# Nanobody mutations at the interface with an EssD-like domain protein

## Sequences and binding site

The target was a type VII secretion system EssD-like domain-containing protein from Eubacteriales, possibly represented here by a single domain.

Target sequence: MGLFDLFKKKRNVSFAEIDSIEKAKEECRKGNLERMHIMSPIFGGSDDDSNILYVPVGINRIKEGYDDILADLVKQGKARSFDCTPEYKGNSAVPSKITITSGKDGVEVFKQTINVW

Starting nanobody (VHH): DVQLVESGGGLVQPGGSLRLSCAASGFTLSSYVMGWFRQAPGKEREFIGAISGDGGFTWYAYSEKGRFTISRDNSKNTLYLQMNSLRPEDTAVYYCAAAKSFSRSEASYLYWGQGTLVTVSS

Computed backbone of the complex, before any changes:
């Protein structure tokens, strides 16, 4: 088993096998997952565990891009509410899909879906 | 002394509406994220939603599906929860609470009211 095989093991994480928050945190420490805020700190979201999802590297940047768009909509008075809904496969603690919505006065003005895995 | 007092609970028929109030004293509501929680008999307390200090932004729990609306009137130092299309499973004690930031975790809320009972009878 060479160094190349060791790197392949690190990169061959099965999200279906990450079936607890503890395992997700461990994969985050290994660099295979990253922390993602449900409610972004730019909207006053907290850093506590109830506001954190563990997602594959790269997903948080996509979410941050949507949060920037939402921030502009809120500044313009076009949006006032926020919802972020993870969906899961099996017993995995890693969301397979994340849907972000925002609206005003009962009317949805923003909806984006991130297909995670 | 900081105090939050909920009111407006009571008995309502299924399909009905109620507006709960949360009056604050000893601190200024506009300085806090204000949240609503509820605890049904035999269940853990659950997050309903929260509203920013200026009232310009709200976060709702997914399960409410737009039936509940949180608002605030900072001139009256009062938080509101409008509940529509009530169902028997909405029967619970409803609590308001104050936090420094948006959170679904009750551990993040610094001040709590004593609660107001809502009963939805079929």
């Amino acid at each position: 088993m060479g160094l190349f095989d060791l790197f392949k093991k690190k990169r061959n994480v099965s999200f279906a096998e990450i079936d607890s928050i503890e395992k997700a945190k461990e994969e985050c420490r290994k660099g295979n997952l990253e922390r993602m805020h449900i409610m972004s700190p730019i909207f006053g979201g907290s850093d506590d565990d109830s506001n954190i999802l563990y997602v594959p590297v790269g997903i948080n940047r996509i979410k941050e891009g949507y949060d920037d768009i939402l921030a502009d909509l809120v500044k313009q008075g076009k949006a006032r509410s926020f919802d972020c809904t993870p969906e899961y496969k099996g017993n995995s603690a890693v969301p397979s899909k994340i849907t972000i919505t925002s609206g005003k006065d009962g009317v949805e003005v923003f909806k984006q879906t991130i297909n995670v895995w | 002394d900081v105090q939050l007092v909920e009111s407006g609970g009571g008995l309502v028929q299924p399909g009905g509406s109620l507006r709960l109030s949360c009056a604050a004293s000893g601190f200024t509501l506009s300085s806090y994220v204000m949240g609503w929680f509820r605890q049904a008999p035999g269940k853990e307390r659950e997050f309903i939603g929260a509203i920013s200090g200026d009232g310009g932004f709200t976060w709702y729990a997914y399960s409410e599906k737009g039936r509940f609306t949180i608002s605030r009137d900072n001139s009256k130092n009062t938080l509101y929860l409008q509940m529509n299309s009530l169902r028997p499973e909405d029967t619970a004690v409803y609590y308001c609470a104050a936090a420094k930031s948006f959170s679904r975790s009750e551990a993040s809320y610094l001040y709590w009211g004593q609660g107001t009972l809502v009963t939805v009878s079929s």

Residues are numbered sequentially along each chain, not by an antibody convention. All structures and effects described here were computed, and none was measured in an experiment.

The site on the target comprised a strand running from Arg80 to Pro86, a hydrophobic patch that included Ile38, Met39, Phe43 and Val74, and a polar loop from Gly44 to Asn51. In the starting nanobody, Thr58 of CDR2 paired its backbone with target Arg80 and Phe82, while its neighbours Phe57 and Trp59 covered the patch. From CDR3, Phe102 met both the patch and the loop, and Ser103, Ser105 and Ser108 formed hydrogen bonds to the loop. Each trial was built on, and compared with, the best design up to that point, called the parent sequence.

## CDR3 and CDR2 around the hydrophobic patch

In trial 1, R104K left the modelled interaction about the same, and the parent sequence was retained. Nanobody Arg104 had only grazed target Ser50. Lysine preserved the positive charge, but the variant could not be placed reliably, so its contacts were unknown.

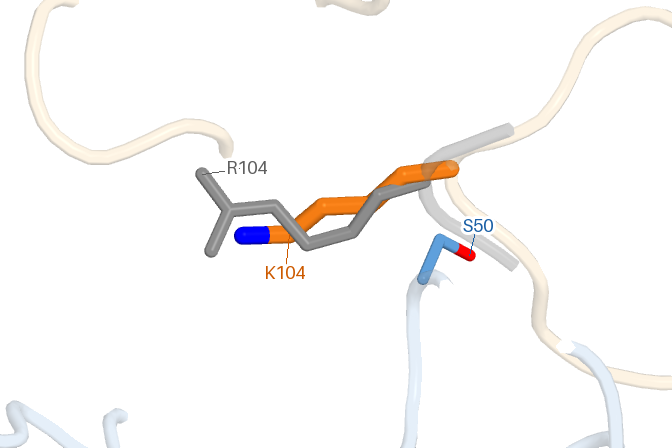
R104K near target Ser50, with the old side chain in gray, the new one in orange and the target residue in blue. The close-ups each come from a single predicted structure, whose polar contacts are dashed; only those that persist from model to model count as bonds in the text.

F102L, in trial 2, weakened the modelled interaction. Nanobody Phe102 had rested against target Met39, Phe43 and Gly44, with its backbone hydrogen-bonded to Gly44 and Ser46. No dependable pose emerged for the variant. Leucine is also hydrophobic, so the size or flat face of the ring may have mattered.

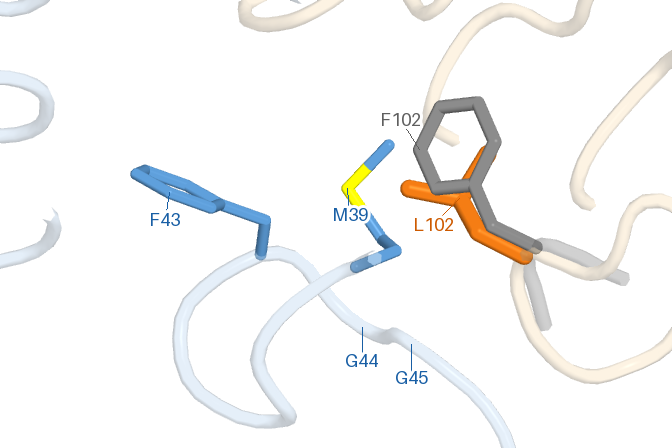
F102L with target Met39, Phe43, Gly44 and Gly45.

Trial 3 combined G56Y and W59I, and the predicted interaction became weaker. In the parent sequence, Gly56 had scarcely reached target Arg80, whereas Trp59 lay against target Ile38, Met39 and Phe82. Loss of the broad indole ring was a plausible cause, but the new arrangement was uncertain and the mutations were not separated.

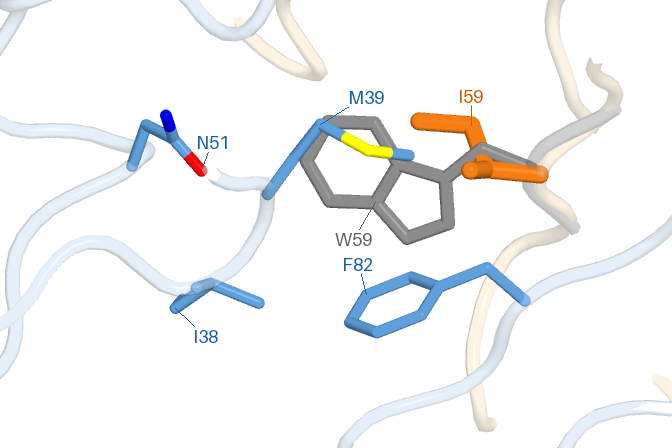
W59I, overlaid on the earlier pose, with target Ile38, Met39, Asn51 and Phe82.

With F102P in trial 4, the modelled interaction was again weaker. Proline lacks both the ring that had met target Met39 and Phe43 and a backbone NH to donate to the adjoining loop. Either loss could have contributed, although no reliable structure was obtained.

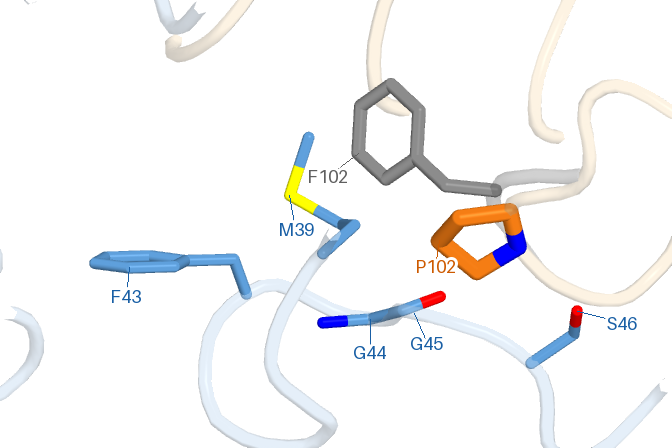
F102P, overlaid on the earlier pose, with target Met39 and Phe43 to Ser46.

Trial 5 introduced G56W, which made no appreciable difference to the modelled interaction and was not kept. Where glycine had only brushed target Arg80, tryptophan packed against Val74, Gly77 and Arg80. The position thus had room for a large side chain, but the added contact brought no predicted benefit.

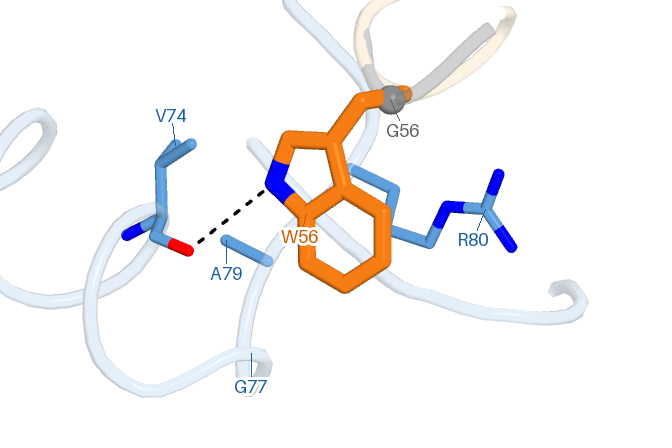
G56W with target Val74, Gly77, Ala79 and Arg80.

Together, R104S and S105T weakened the computed interaction in trial 6. Nanobody Arg104 had been in marginal contact with target Ser50, to which the backbone of nanobody Ser105 was hydrogen-bonded. Shortening one side chain and branching the next may have altered the shape of CDR3, but the pose was unresolved and neither mutation could be singled out.

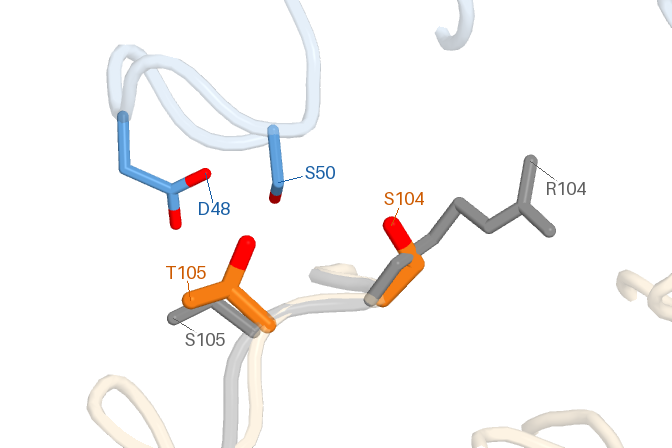
R104S and S105T, overlaid on the earlier pose, with target Asp48 and Ser50.

Trial 7 paired T58R with F102Y and also gave a weaker modelled interaction. Nanobody Thr58 had run alongside the target strand at Arg80 and Phe82, a geometry that suits β-branched residues, and Phe102 had lain against target Met39 and Phe43. Arginine might have disturbed the pairing, or the tyrosine hydroxyl might have fitted poorly, but the uncertain pose left both possibilities open.

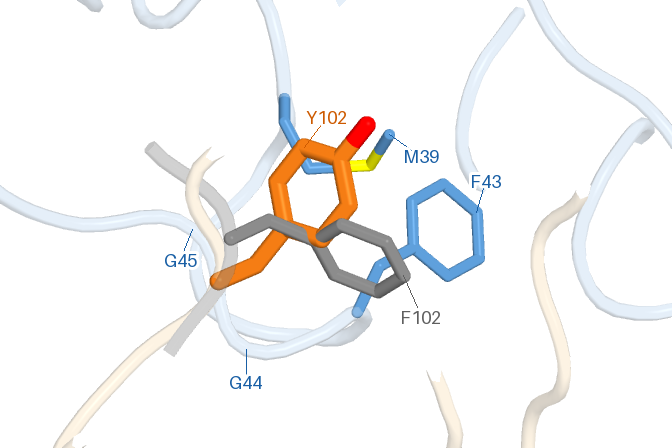
F102Y with target Met39, Phe43, Gly44 and Gly45.

In trial 8, W59S made the predicted interaction weaker. A small, polar serine would not be expected to cover target Ile38, Met39 and Phe82 as tryptophan had, although its placement could not be established.

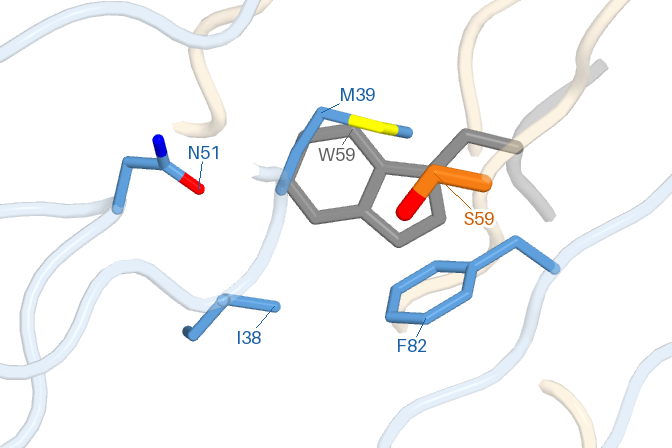
W59S with target Ile38, Met39, Asn51 and Phe82.

W59F, in trial 9, likewise weakened the modelled interaction and yielded no trustworthy pose. An aromatic ring alone was apparently insufficient against target Ile38, Met39 and Phe82. Taken with the serine and isoleucine variants, this suggested a preference for the larger surface of tryptophan. The starting design remained the parent sequence.

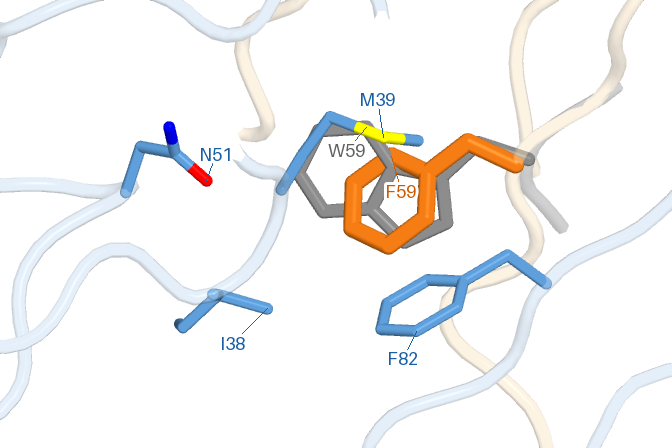
W59F with target Ile38, Met39, Asn51 and Phe82.

## The polar loop and the CDR2 turn

After S103N in trial 10, the modelled interaction was essentially unchanged. Nanobody Ser103 had hydrogen-bonded to target Asp48. Asparagine kept that bond, packed against the same residue and also bonded to target Ser46 and Ser50. However, the backbone bond from nanobody Ser105 to target Ser50 disappeared, perhaps offsetting the gains, and the mutation was not carried forward.

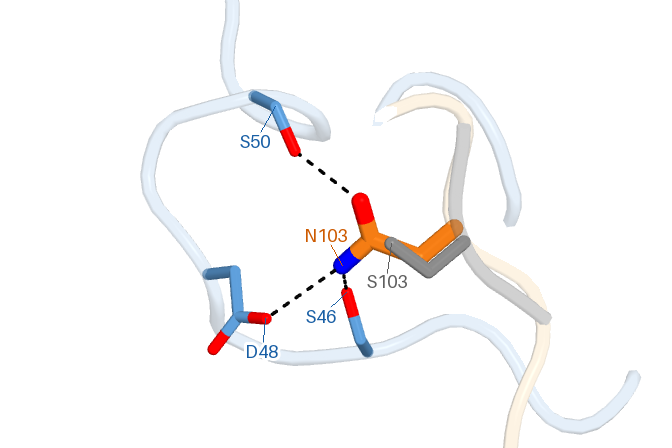
S103N with target Ser46, Asp48 and Ser50.

In trial 11, G55T made the modelled interaction much stronger, and the variant became the parent sequence. Direct contacts did not explain this, since threonine, like glycine, only skimmed target Arg80. The gains appeared elsewhere in the nanobody: Trp59 packed against target Asn51, Lys65 formed a salt bridge with target Asp83, and Arg104 settled against target Ser50. Replacing a flexible glycine may have restrained CDR2 and changed how the whole nanobody was seated.

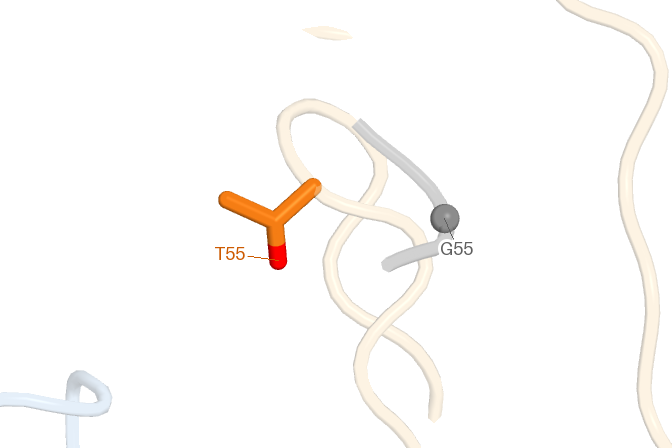
G55T, with the old binder laid onto the new pose and no target residue near enough to be drawn.

## Side chains facing target Met39 and Phe43

Trial 12 added F102V to the new parent sequence, and the predicted interaction became much weaker. The variant had no well-defined pose, but short, branched valine probably could not span target Met39, Phe43 and Gly44 as the phenyl ring had.

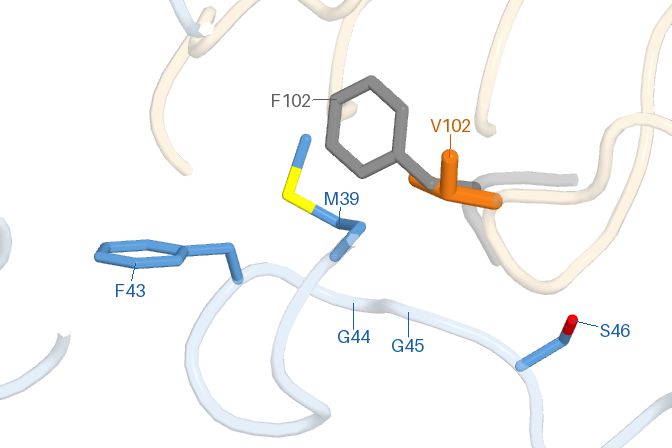
F102V with target Met39 and Phe43 to Ser46.

F102S, in trial 13, also greatly weakened the modelled interaction. Serine offered little nonpolar surface to replace the ring against target Met39 and Phe43. Its contacts were uncertain, but the result agreed with a need for phenylalanine's bulk and shape.

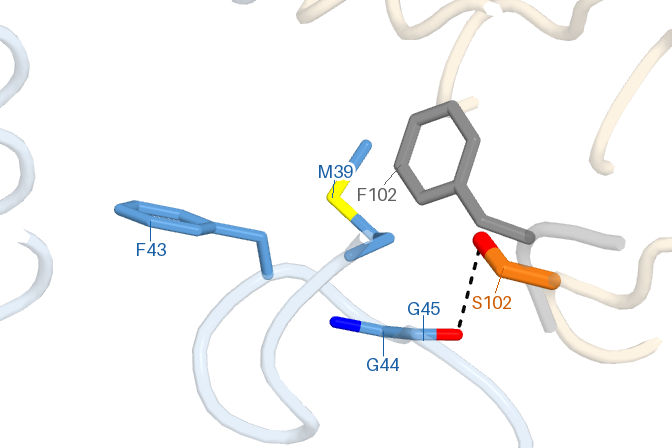
F102S with target Met39, Phe43, Gly44 and Gly45.

Combining F57Y and S103L in trial 14 gave a much weaker computed interaction. Nanobody Phe57 had nestled among target Met39, Phe43, Val74 and Arg80 to Phe82, and nanobody Ser103 had hydrogen-bonded to target Asp48. The mutations added a hydroxyl at a largely nonpolar site and removed one from a polar site. Either could have been costly, and no reliable pose was available to help distinguish them.

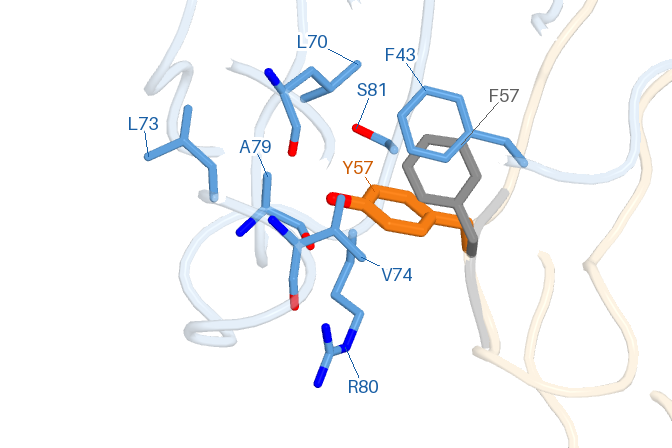
F57Y, overlaid on the earlier pose, with target residues including Phe43, Val74, Arg80 and Ser81.

## CDR3 along the polar loop

In trial 15, S101I weakened the modelled interaction. Isoleucine packed against target Ser46 just as serine had, but nanobody Lys65 lost its salt bridge to target Asp83, and nanobody Arg104 lost its hydrogen bonds to target Ser50. The branched hydrophobic side chain may have shifted the nanobody without finding a new partner.

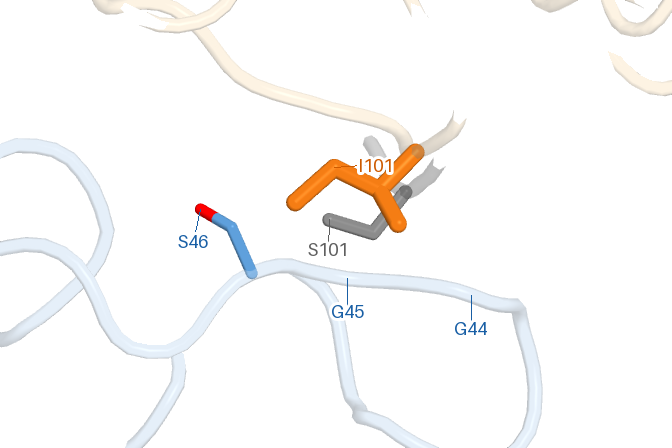
S101I with target Gly44, Gly45 and Ser46.

Trial 16 combined S101R and E106D, which strengthened the modelled interaction, and both entered the parent sequence. Whereas nanobody Ser101 had packed only against target Ser46, arginine extended along Gly44, Gly45 and Ser46 and hydrogen-bonded to the backbones of target Pro41 and Gly45. Its long chain and guanidinium group are well suited to reaching exposed carbonyls. Nanobody Tyr62 also gained contact with target Pro86. Nanobody position 106 had no persistent target contact before or after, so the structure pointed toward Arg101, but no variant isolated its effect.

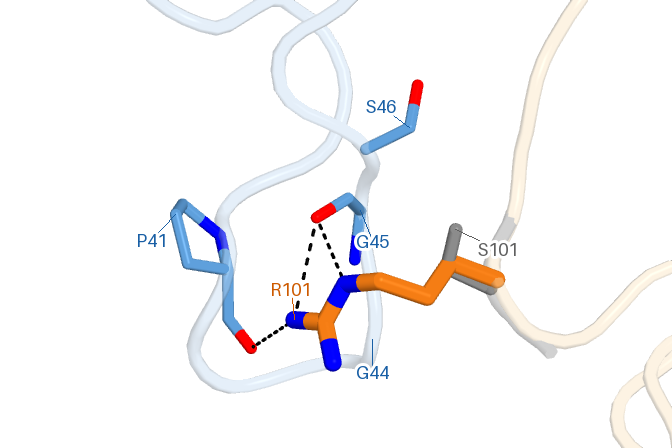
S101R with target Pro41, Gly44, Gly45 and Ser46.

With S103A in trial 17, the predicted interaction grew weaker. In this parent sequence, Ser103 hydrogen-bonded to target Asp48 and Ser50, whereas alanine made only glancing contact with Ser46 and Asp48. Nanobody Arg101 also lost its packing against target Gly45, and Arg104 its bonds to target Ser50, although Thr58 gained a bond to the backbone of target Arg80. Since asparagine had been tolerated earlier, the position appeared to need hydrogen-bonding capacity more than serine specifically.

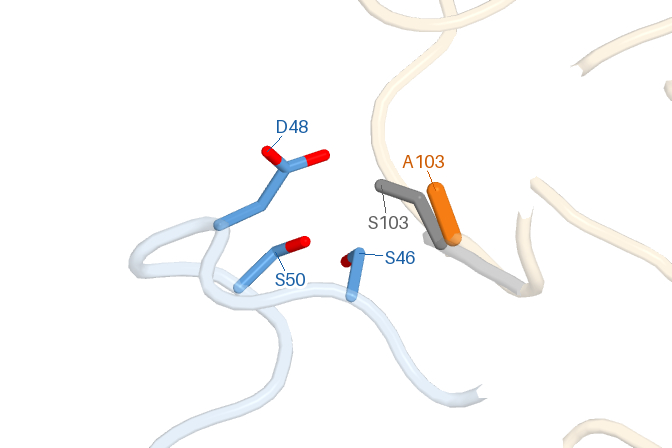
S103A with target Ser46, Asp48 and Ser50.

## The hydrophobic patch between strand and loop

F57L, in trial 18, made the modelled interaction stronger and was carried forward. Leucine retained packing against target Met39, Phe43, Arg80 and Ser81 but gave up Val74 and Phe82. Nanobody Thr58 gained a hydrogen bond to the backbone of target Arg80, while Arg101 lost its bond to target Pro41. A smaller hydrophobic side chain may have let CDR2 fit the strand more comfortably, although the same Thr58 bond had appeared in trial 17 without a net benefit.

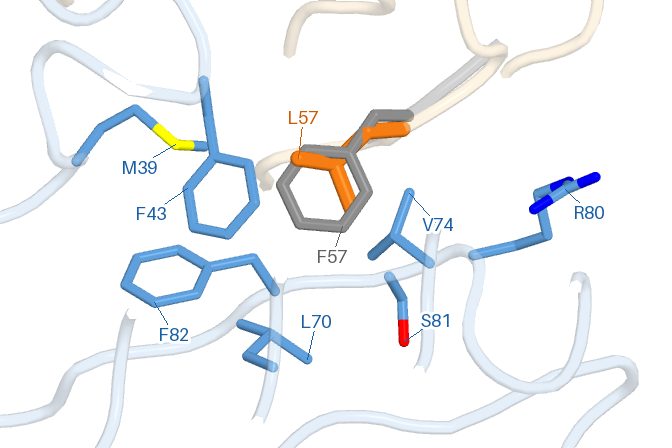
F57L with target residues including Met39, Phe43, Val74 and Arg80 to Phe82.

In trial 19, F102G left the modelled interaction much weaker. Glycine preserved the backbone bonds with target Gly44 and Ser46 but lost the ring's packing against Met39, Phe43 and Gly44. Nanobody Val33 now touched target Gly44 and nanobody Ser52 bonded to the backbone of target Phe43, while Trp59 lost contact with target Asn51 and Arg104 lost packing and a backbone bond to target Ser50. Backbone pairing alone therefore seemed unable to substitute for the ring.

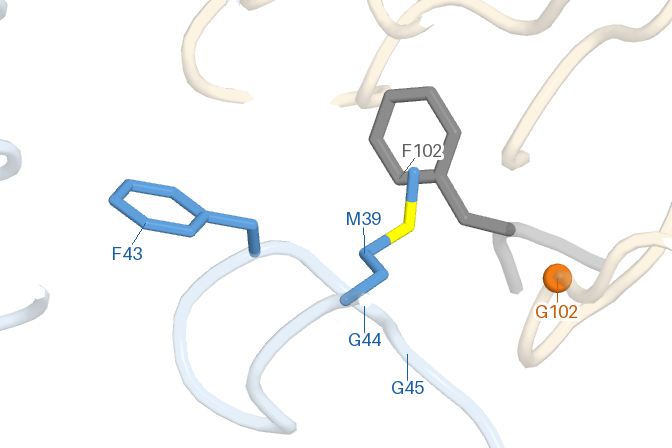
F102G with target Met39, Phe43, Gly44 and Gly45.

## The interface as a whole

The best design came from trial 18 and carried G55T, F57L, S101R and E106D. Its modelled interaction was much stronger than that of the starting nanobody, and its interface was predicted with confidence.

Final sequence: DVQLVESGGGLVQPGGSLRLSCAASGFTLSSYVMGWFRQAPGKEREFIGAISGDTGLTWYAYSEKGRFTISRDNSKNTLYLQMNSLRPEDTAVYYCAAAKRFSRSDASYLYWGQGTLVTVSS

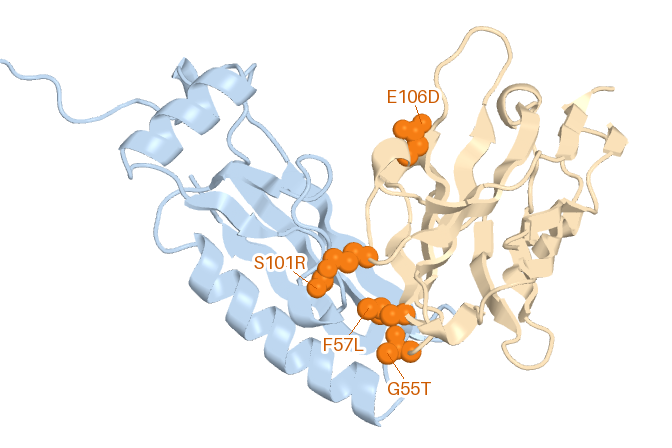
The final complex, with the target in pale blue, the nanobody in pale orange and the side chains that differ from the start as orange spheres.

The predictions favored a binder that covered the target's hydrophobic patch with Phe102, Trp59 and Leu57, paired the backbone of Thr58 with the target strand, and rested Tyr62 against target Thr85 and Pro86. Along the polar loop, they favored a hydrogen-bonding side chain at nanobody position 103, with Arg104, Ser105 and Ser108 supplying further bonds around target Asp48 and Ser50. Nanobody Arg101, assessed only alongside Asp106, reached the backbone of that loop. Threonine was strongly preferred to glycine at nanobody position 55 despite making almost no contact.

The predictions disfavored replacing the nanobody's Phe102, shrinking Trp59, removing the polar group at position 103 or placing isoleucine at position 101. Extra contact was not enough by itself: tryptophan at position 56 brought no predicted gain, and at position 57 leucine was preferred to the larger phenylalanine.